# Fitting a nanobody to a ferredoxin-type domain

A glutamine on a loop of the target, met by a cluster of aromatic side chains from the binder, is the landmark of this site. Around it lie strands and loops bearing valines, glycines and arginines. The target is a 2Fe-2S ferredoxin-type domain-containing protein from Betaproteobacteria, and the binder is a nanobody of 112 residues.

Target sequence: MTRIRFVSEGGQLLNESDAQPGDNLLDIARLADVPLHWRCGQGTCGTCKVRIVAGMDMPQRPGRKERNVLLRAGVISQELAGQGEWREAQPWRLACHLLVEERDWVVSCPDF

Starting nanobody: EVQLVESGGGLVQAGGSLRLSCVASGITLGNYVHAWYRQPPGNERDWVATILGTDTLYADSVKGRFTVSRDNAKNTLYLQMNSLEPEDTATYYCWDLRHEIWGQGTLVTVSS

Predicted complex (target, then binder):
């Protein structure tokens, strides 16, 4: 059982939820009634972007579709988007592409 | 001026203990998200521990050995490090989510 904590950009707790490894982060946020943006649910629009500010392991291996969407959203550099393996301390990710692992995370949610 | 200033680093033998401090000025730490990261020589900055309100989270490599705490009266974040190993050698940084600021770091060297 893994605990996911969602915080605002200002660092206030929005909600938290227990999860299992393999659960989709956007689904967890919806179940916790966290106000994440999501438009298409398919990971192509970039509205579910979040930053993992605690617990994310290194290396991260976001897929090419996720990297391109994050680049288009303006939250990662072109250099990072070209790398299939990241060693980012606080990576930007798409919640709809991200599966929970065994570690507890703190997820920073952009303002509406 | 908003600042985080780490102190308490130094040379210690394996098995020893150190307590790091991070004093905030220009801001009040409060019950928001604060964290310790470390950067081993020649490597990327990596997550160590996070405090959110009364909750604490730790990287697996330090769990059971390190304790993060906050003293709001002193506006100071602490990292108690016990049972130190040579692999803990790094520059340690404190971080504040709300203001997106890092300290300048304090070097910890653990000798065998």
């Amino acid at each position: 059982m893994t605990r996911i904590r969602f915080v605002s950009e200002g660092g206030q707790l929005l909600n938290e939820s227990d999860a299992q490894p393999g659960d989709n982060l956007l689904d967890i946020a919806r179940l916790a009634d966290v106000p994440l943006h999501w438009r298409c649910g398919q990971g192509t629009c970039g509205t579910c972007k979040v930053r993992i500010v605690a617990g994310m392991d290194m290396p991260q291996r976001p897929g090419r579709k996720e990297r391109n969407v994050l680049l288009r959203a303006g939250v990662i550099s072109q250099e990072l988007a070209g790398q299939g393996e990241w060693r980012e301390a606080q990576p930007w990710r798409l919640a709809c592409h991200l599966l929970v692992e065994e570690r507890d995370w703190v997820v920073s949610c952009p303002d509406f | 001026e908003v600042q985080l200033v780490e102190s308490g680093g130094g040379l210690v033998q394996a098995g020893g203990s150190l307590r790091l401090s991070c004093v905030a000025s220009g801001i009040t730490l409060g019950n928001y998200v604060h964290a310790w990261y470390r950067q081993p020589p020649g490597n990327e900055r990596d997550w160590v521990a996070t405090i959110l309100g009364t909750d604490t989270l730790y990287a697996d490599s330090v769990k059971g050995r390190f304790t993060v705490s906050r003293d709001n009266a002193k506006n100071t974040l602490y990292l108690q490090m016990n049972s130190l190993e040579p692999e803990d050698t790094a520059t340690y940084y404190c971080w504040d989510l709300r203001h997106e600021i890092w300290g300048q770091g304090t070097l910890v060297t653990v000798s065998s």

Nothing here is measured in an experiment: structures and binding outcomes alike are computed. Residues are numbered sequentially along each chain, without an antibody numbering scheme. Each trial alters the best nanobody so far, called the parent, within its binding loops CDR1, CDR2 and CDR3.

## 1. Glycine at position 52

We begin with glycine in place of Leu52, a CDR2 residue that rests on the target's strand residues Arg5 and Val7. The prediction is that this may render the binder far less potent at binding than the parent.

No reliable bound arrangement emerges, so there are no new contacts to inspect. Glycine removes the side chain and loosens the backbone, and either could plausibly unsettle CDR2. Leucine stays.

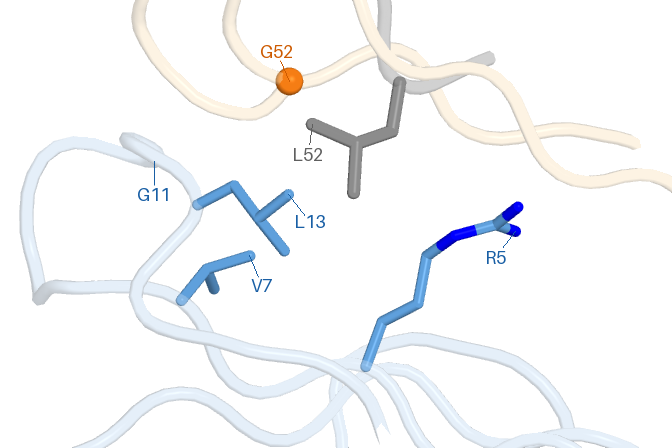
Glycine in place of Leu52, with the old side chain gray, the new residue orange, and target Arg5, Val7, Gly11 and Leu13 blue. Here and below, any dashes link polar atoms that lie close in one sampled model; only those that persist from model to model count as bonds in the text.

## 2. Positions 57, 97 and 98

This trial puts phenylalanine in place of both Leu57 in CDR2 and Leu97 in CDR3, and methionine in place of Arg98. Leu57 lies against target Arg5 and Val106, Leu97 grazes a patch including target Arg51 and Val53, and Arg98 meets target Gly10.

Set against the parent, the variant is predicted to bind far more weakly. Its position on the target is uncertain. The added rings may crowd the interface, but no single replacement can be blamed, and none is kept.

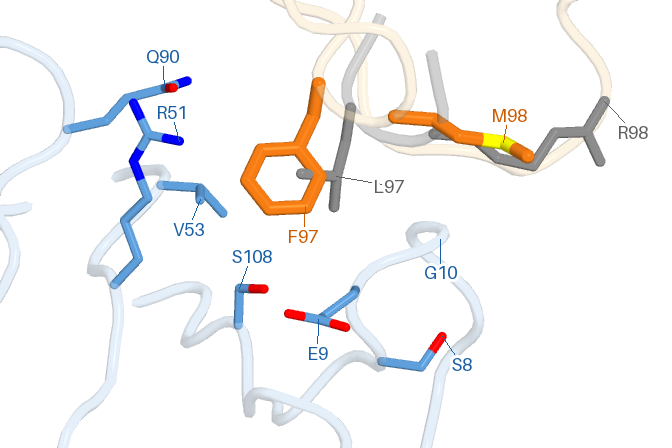
Phenylalanine in place of Leu97 and methionine in place of Arg98, near target Glu9, Gly10, Arg51 and Val53.

## 3. Aspartate at position 32

Next comes aspartate in place of Tyr32, which leans from CDR1 onto target Gly11 and Gln12. In the model, the variant looks like a better binder than the parent.

The aspartate makes no lasting target contact, but binder Arg98 gains a hydrogen bond to the backbone of target Gly10. The benefit may therefore be indirect, arising from how the neighboring loops settle. This variant becomes the parent.

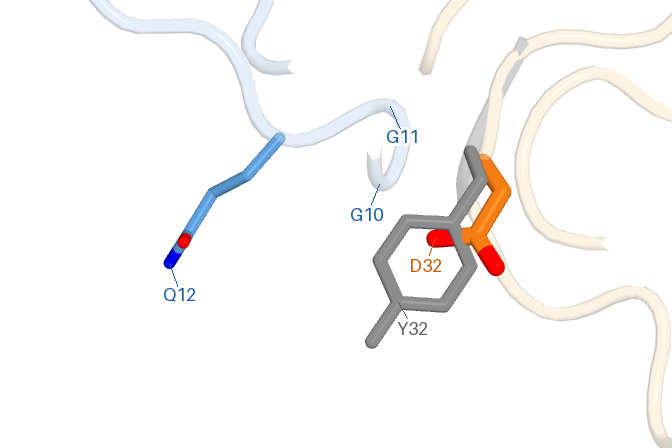
Aspartate in place of Tyr32, beside target Gly10, Gly11 and Gln12.

## 4. Phenylalanine at position 52

Now consider phenylalanine in place of Leu52, which in the current parent only brushes target Val7 and Val106. The variant's computed grip on the target is far looser than before.

The ring does lie against target Arg5, Val7 and Val106, and CDR3 gains contacts too. Meanwhile binder Val33 leaves target Gly11, and binder Asp46 leaves target Met58. These exchanges do not explain so large a drop, a reminder that added contacts need not mean a better design. The parent stands.

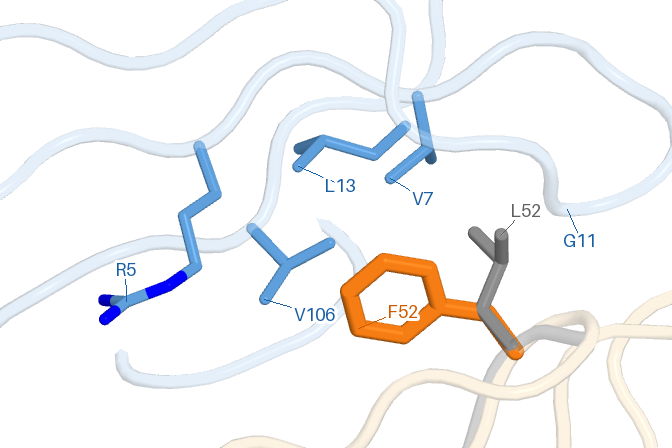
Phenylalanine in place of Leu52 near target Arg5, Val7 and Val106, with the old binder laid onto the new pose.

## 5. Glutamate at position 55

Glutamate in place of Asp55 lengthens a CDR2 side chain that forms a salt bridge with target Arg5 while sitting near the like charge of target Glu16. Per the model, this probably lowers affinity.

Both the bridge and the unfavorable neighbor remain, and binder Asp46 loses touch with target Met58. A longer, more flexible side chain may pay more to hold the same bridge. Aspartate is retained.

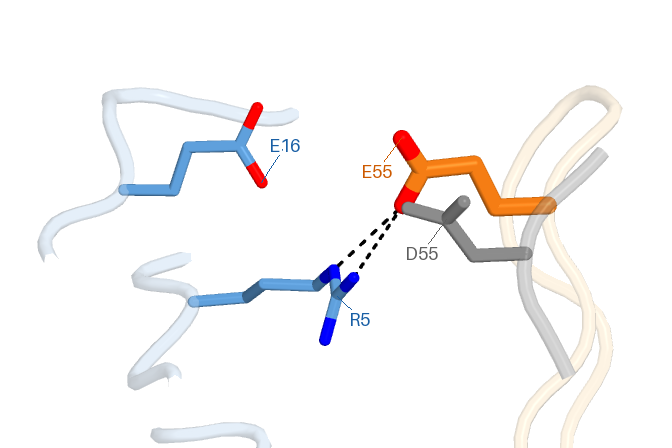
Glutamate in place of Asp55, with target Arg5 and Glu16.

## 6. Methionine at position 98

Here methionine in place of Arg98 is tested alone. The arginine touches target Gly10 and hydrogen-bonds to its backbone. By prediction, the replacement may leave the binder about as potent at binding as the parent.

Methionine keeps the contact without the hydrogen bond, and binder Val33 picks up target Val7. The bond seems dispensable or compensated here, which points suspicion in trial 2 toward the phenylalanines. Arginine stays.

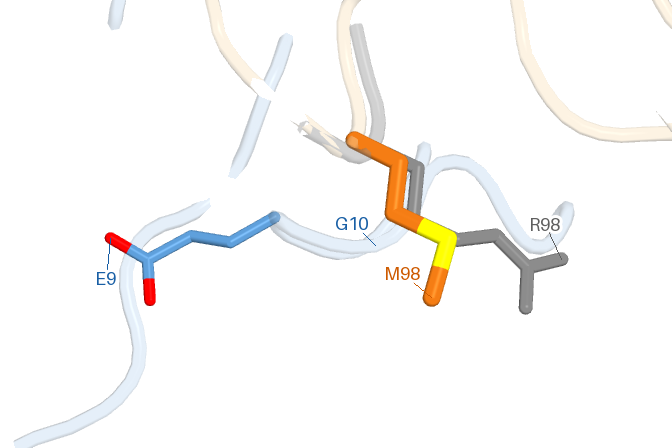
Methionine in place of Arg98, beside target Glu9 and Gly10.

## 7. Alanine at position 97

Alanine in place of Leu97 trims a CDR3 side chain that now rests on target Gly11. Compared with the parent, this variant is expected to bind much more weakly.

Alanine only skims target Glu9. Elsewhere, binder Leu52 gains target Leu13 and binder Asp46 loses target Met58. A lone methyl group probably offers too little to this part of the surface, and the replacement is dropped.

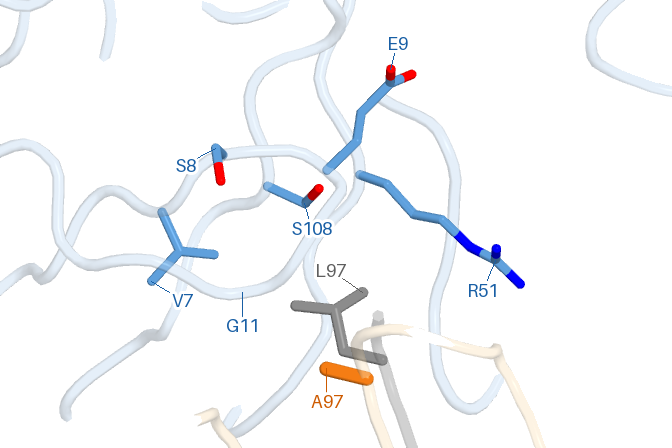
Alanine in place of Leu97, with target Val7, Glu9, Gly11 and Arg51.

## 8. Tryptophan at position 52

We return to CDR2 with tryptophan in place of Leu52, still in only faint contact with target Val7 and Val106. The modelled variant looks like a better binder than the parent.

The indole covers target Arg5, Val7 and Val106 and reaches Gly11. Binder Val33 moves from target Gly11 to Val53, and binder Thr50 takes over from Tyr37 in hydrogen-bonding to that valine's backbone. The contact between binder Asp46 and target Met58 disappears here too, so its loss is a poor explanation for earlier setbacks.

A broad ring suits valines and the flat face of an arginine. Since phenylalanine fares badly, however, the likely advantage is tryptophan's particular shape and the shift in seating that accompanies it. Trp52 is carried forward.

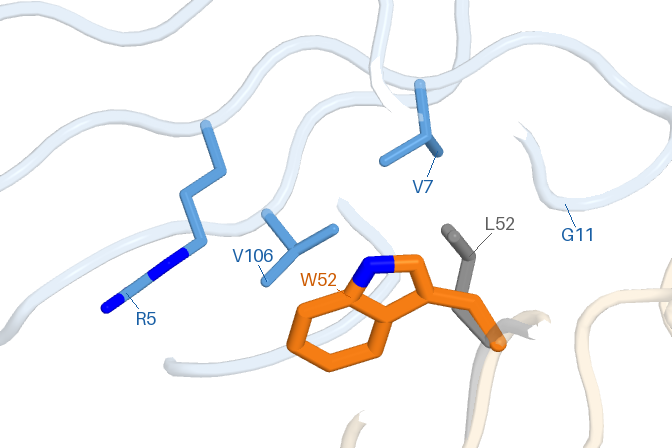
Tryptophan in place of Leu52 near target Arg5, Val7, Gly11 and Val106, with the old binder laid onto the new pose.

## 9. Positions 56, 57 and 97

This trial combines serine in place of Thr56, methionine in place of Leu57 and threonine in place of Leu97. Thr56 has no persistent target partner, Leu57 now touches target Ala54 and Asp104, and Leu97 sits against target Arg51, Val53 and the landmark Gln90. The variant's predicted grip is tighter than before.

Ser56 still has no steady partner, and Met57 keeps the leucine's. Thr97 contacts target Arg51 and Gln90, hydrogen-bonding to the glutamine and, through its own backbone, to the arginine. These polar bonds are a tempting explanation, though the trial cannot apportion credit. All three replacements enter the parent.

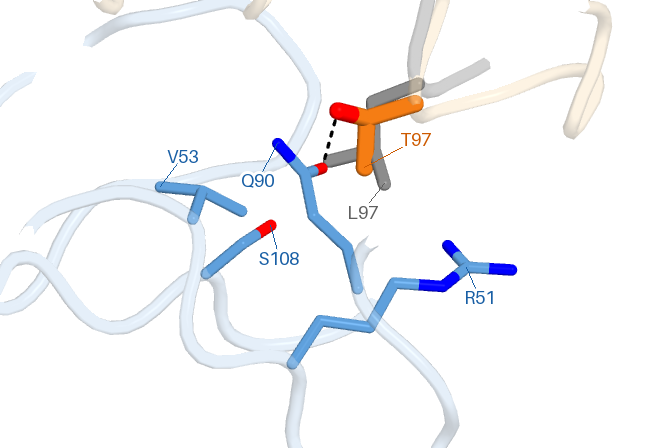
Threonine in place of Leu97, with target Arg51, Val53, Gln90 and Ser108.

## 10. Positions 35, 52 and 95

Take glutamine in place of Ala35, valine in place of Trp52 and methionine in place of Trp95. Ala35 in CDR1 grazes target Gln90, Trp52 covers the patch around target Val7, and Trp95 in CDR3 lies on target Ala89 and Gln90, hydrogen-bonding to the latter.

Per the model, the combination probably lowers affinity sharply, and no dependable complex results. Removing large rings from separate parts of the interface is a plausible cause, although the glutamine may also crowd its surroundings. The parent is unchanged.

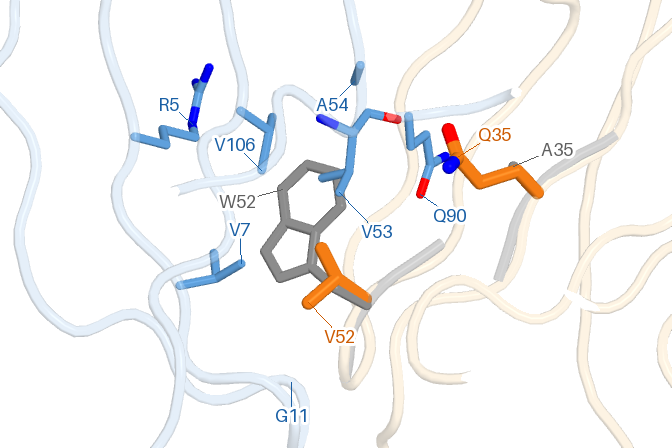
Valine in place of Trp52 and glutamine in place of Ala35, laid onto the earlier pose near target Arg5, Val7, Val53 and Gln90.

## 11. Valine at position 97

Valine in place of Thr97 exchanges a hydroxyl for a methyl in the residue bonded to target Arg51 and Gln90. As computed, this may render the binder less potent at binding than the parent.

Valine preserves the backbone hydrogen bond to target Arg51 and touches target Val53, but loses Gln90. Because the two side chains are nearly the same shape, the comparison suggests that the hydroxyl's bond to the glutamine matters. Threonine stays.

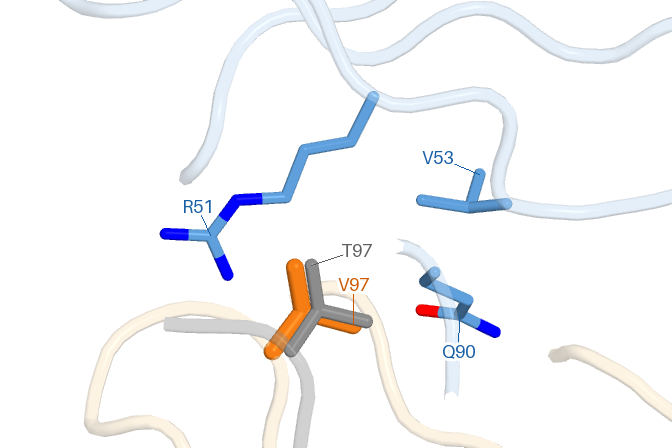
Valine in place of Thr97, with target Arg51, Val53 and Gln90.

## 12. Positions 32, 97 and 98

Here we have phenylalanine in place of Asp32, glycine in place of Thr97 and asparagine in place of Arg98. Asp32 hovers by the target loop from Glu9 to Gly11, and Thr97 holds target Arg51 and Gln90. Arg98 now bonds to the backbone of target Glu9 and forms a salt bridge with target Asp111.

Against the parent, the variant is predicted to bind far more weakly. It cannot be placed with confidence. Shortening adjacent CDR3 residues may strip that loop of its polar anchors, though the effects are entangled. Nothing is kept.

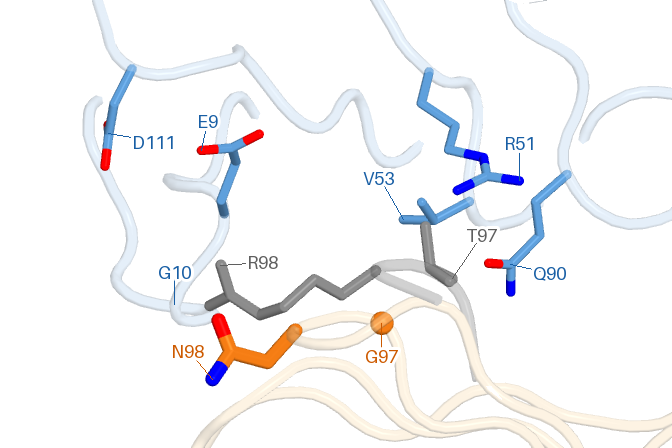
Glycine in place of Thr97 and asparagine in place of Arg98, with target Glu9, Arg51, Gln90 and Asp111.

## 13. Phenylalanine at position 32

Phenylalanine in place of Asp32 now appears alone, where the aspartate scarcely reaches target Glu9, Gly10 and Gly11. In the model, it looks like neither a better nor a worse binder than the parent.

The ring settles on target Glu9 and Gly10. The backbone of binder Trp47 gains a hydrogen bond to target Asp57, though binder Asp46 approaches that like charge. Binder Thr97 and Arg98 lose their hydrogen bonds to target Arg51 and Glu9, respectively. Gains and losses may cancel, and this replacement alone does not account for trial 12. Aspartate remains.

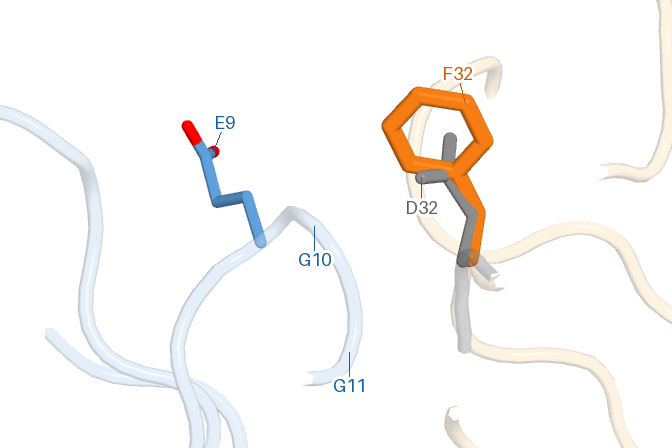
Phenylalanine in place of Asp32, beside target Glu9, Gly10 and Gly11.

## 14. Positions 31, 32 and 97

This variant has isoleucine in place of Asn31, glutamate in place of Asp32 and serine in place of Thr97. The old CDR1 residues only brush the loop around target Gly10, while Thr97 both touches and bonds to target Arg51 and Gln90. The modelled grip is far looser than before.

Ile31 and Glu32 stay peripheral. Ser97 hydrogen-bonds to both of threonine's partners but no longer nestles against them. Binder Tyr37 loses its bond to target Gln90, and binder Arg98 lets go of target Glu9. Threonine's methyl may help seat the loop, although the CDR1 replacements could share the blame. The variant is set aside.

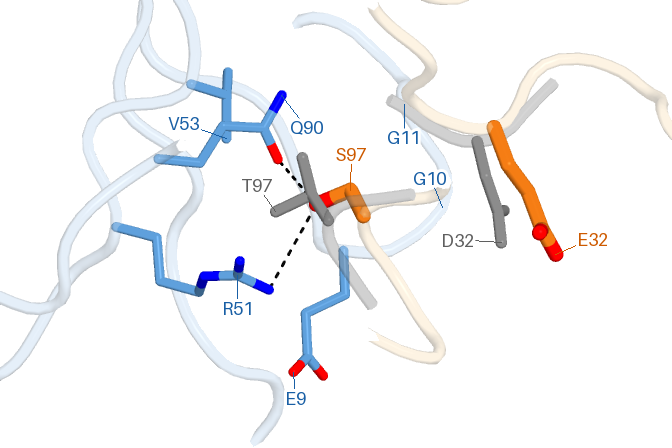
Serine in place of Thr97 and glutamate in place of Asp32, with target Glu9, Gly10, Arg51 and Gln90.

## 15. Valine at position 50

Valine in place of Thr50 alters a CDR2 residue that lies on target Val53 and Ala54 and hydrogen-bonds to the backbone of the former. Per the model, this probably lowers affinity by a wide margin.

Valine touches the same residues without the hydrogen bond, and binder Arg98 loses its bond to target Glu9. The likely cost is covering a polar backbone group while offering it no partner. Threonine is retained.

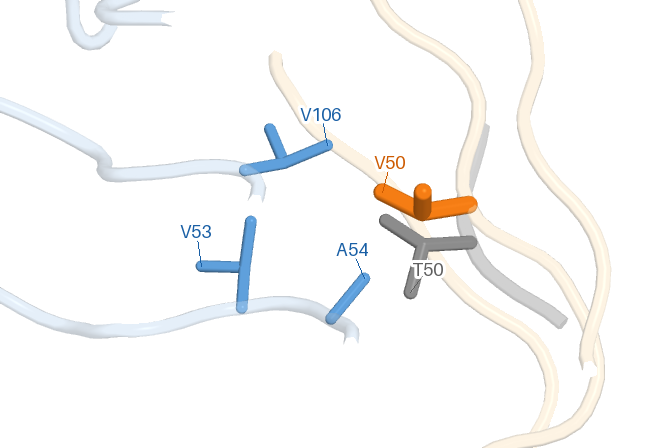
Valine in place of Thr50, with target Val53, Ala54 and Val106.

## 16. Positions 57, 97 and 100

Consider alanine in place of Met57, phenylalanine in place of Thr97 and aspartate in place of Glu100. Met57 contacts target Ala54 and Asp104, Thr97 engages target Arg51 and Gln90, and Glu100 in CDR3 forms a salt bridge with that arginine.

The prediction is that together they may render the binder far less potent at binding than the parent. No trustworthy arrangement is found. Lost packing, a crowding ring and a shorter acid could each contribute, and none is adopted.

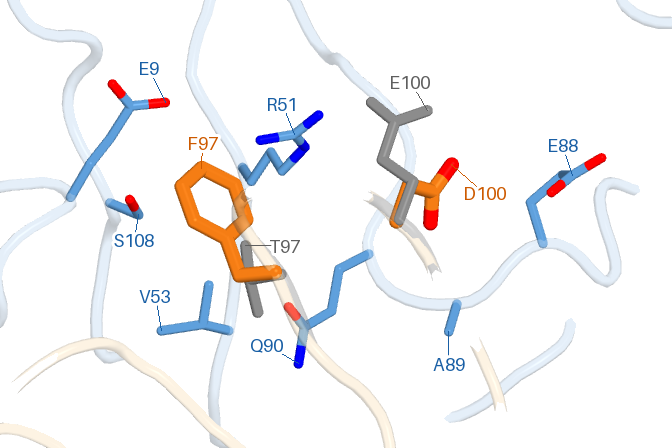
Phenylalanine in place of Thr97 and aspartate in place of Glu100, laid onto the earlier pose near target Arg51, Val53 and Gln90.

## 17. Tryptophan at position 50

Tryptophan in place of Thr50 brings a broad ring to where threonine touches target Val53 and Ala54 and bonds to the strand backbone. Relative to the parent, the variant is computed to bind far more weakly.

Its placement is too uncertain to show contacts. Like valine, tryptophan lacks the hydroxyl, and it is probably too bulky for this spot as well. Threonine stays.

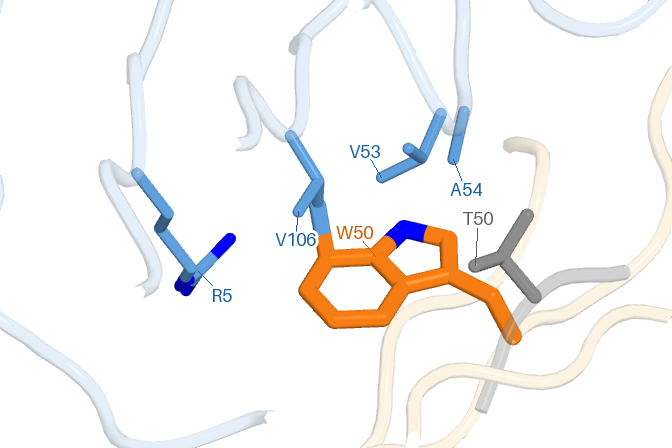
Tryptophan in place of Thr50, with target Arg5, Val53, Ala54 and Val106.

## What the target asks of a binder

The best design overall comes from trial 9 and carries Asp32, Trp52, Ser56, Met57 and Thr97. It is predicted to bind far better than the starting nanobody, and its interface is modelled with confidence.

Final nanobody: EVQLVESGGGLVQAGGSLRLSCVASGITLGNDVHAWYRQPPGNERDWVATIWGTDSMYADSVKGRFTVSRDNAKNTLYLQMNSLEPEDTATYYCWDTRHEIWGQGTLVTVSS

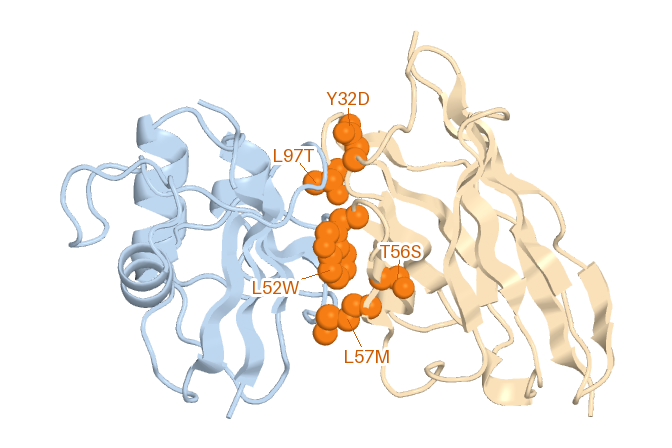
The whole final complex, with the target pale blue, the binder pale orange and the side chains that differ from the start as orange spheres.

The predictions favor tryptophan at binder position 52, spread across target Arg5, Val7, Gly11 and Val106. They also favor threonine at binder positions 50 and 97, where a compact side chain can both pack and hydrogen-bond, to the target's Val53 backbone and to its Gln90 respectively.

In the modelled complex, binder Tyr37, Trp95 and Trp102 gather around target Ala89 and Gln90, and binder Trp47 covers target Ala54 and Gly55. Binder Glu44, Arg98 and Glu100 pair with target Arg87, Asp111 and Arg51, in that order. Of these supporting residues only Arg98 is replaced alone, with little effect and before its salt bridge appears. Binder position 32 accepts aspartate or phenylalanine about equally, while position 55 prefers aspartate to glutamate.

The predictions argue against glycine or phenylalanine at binder position 52, valine or tryptophan at 50, and alanine or valine at 97. Above all, they favor keeping a hydroxyl where the target offers it a partner, even when a nonpolar side chain of the same shape would fit.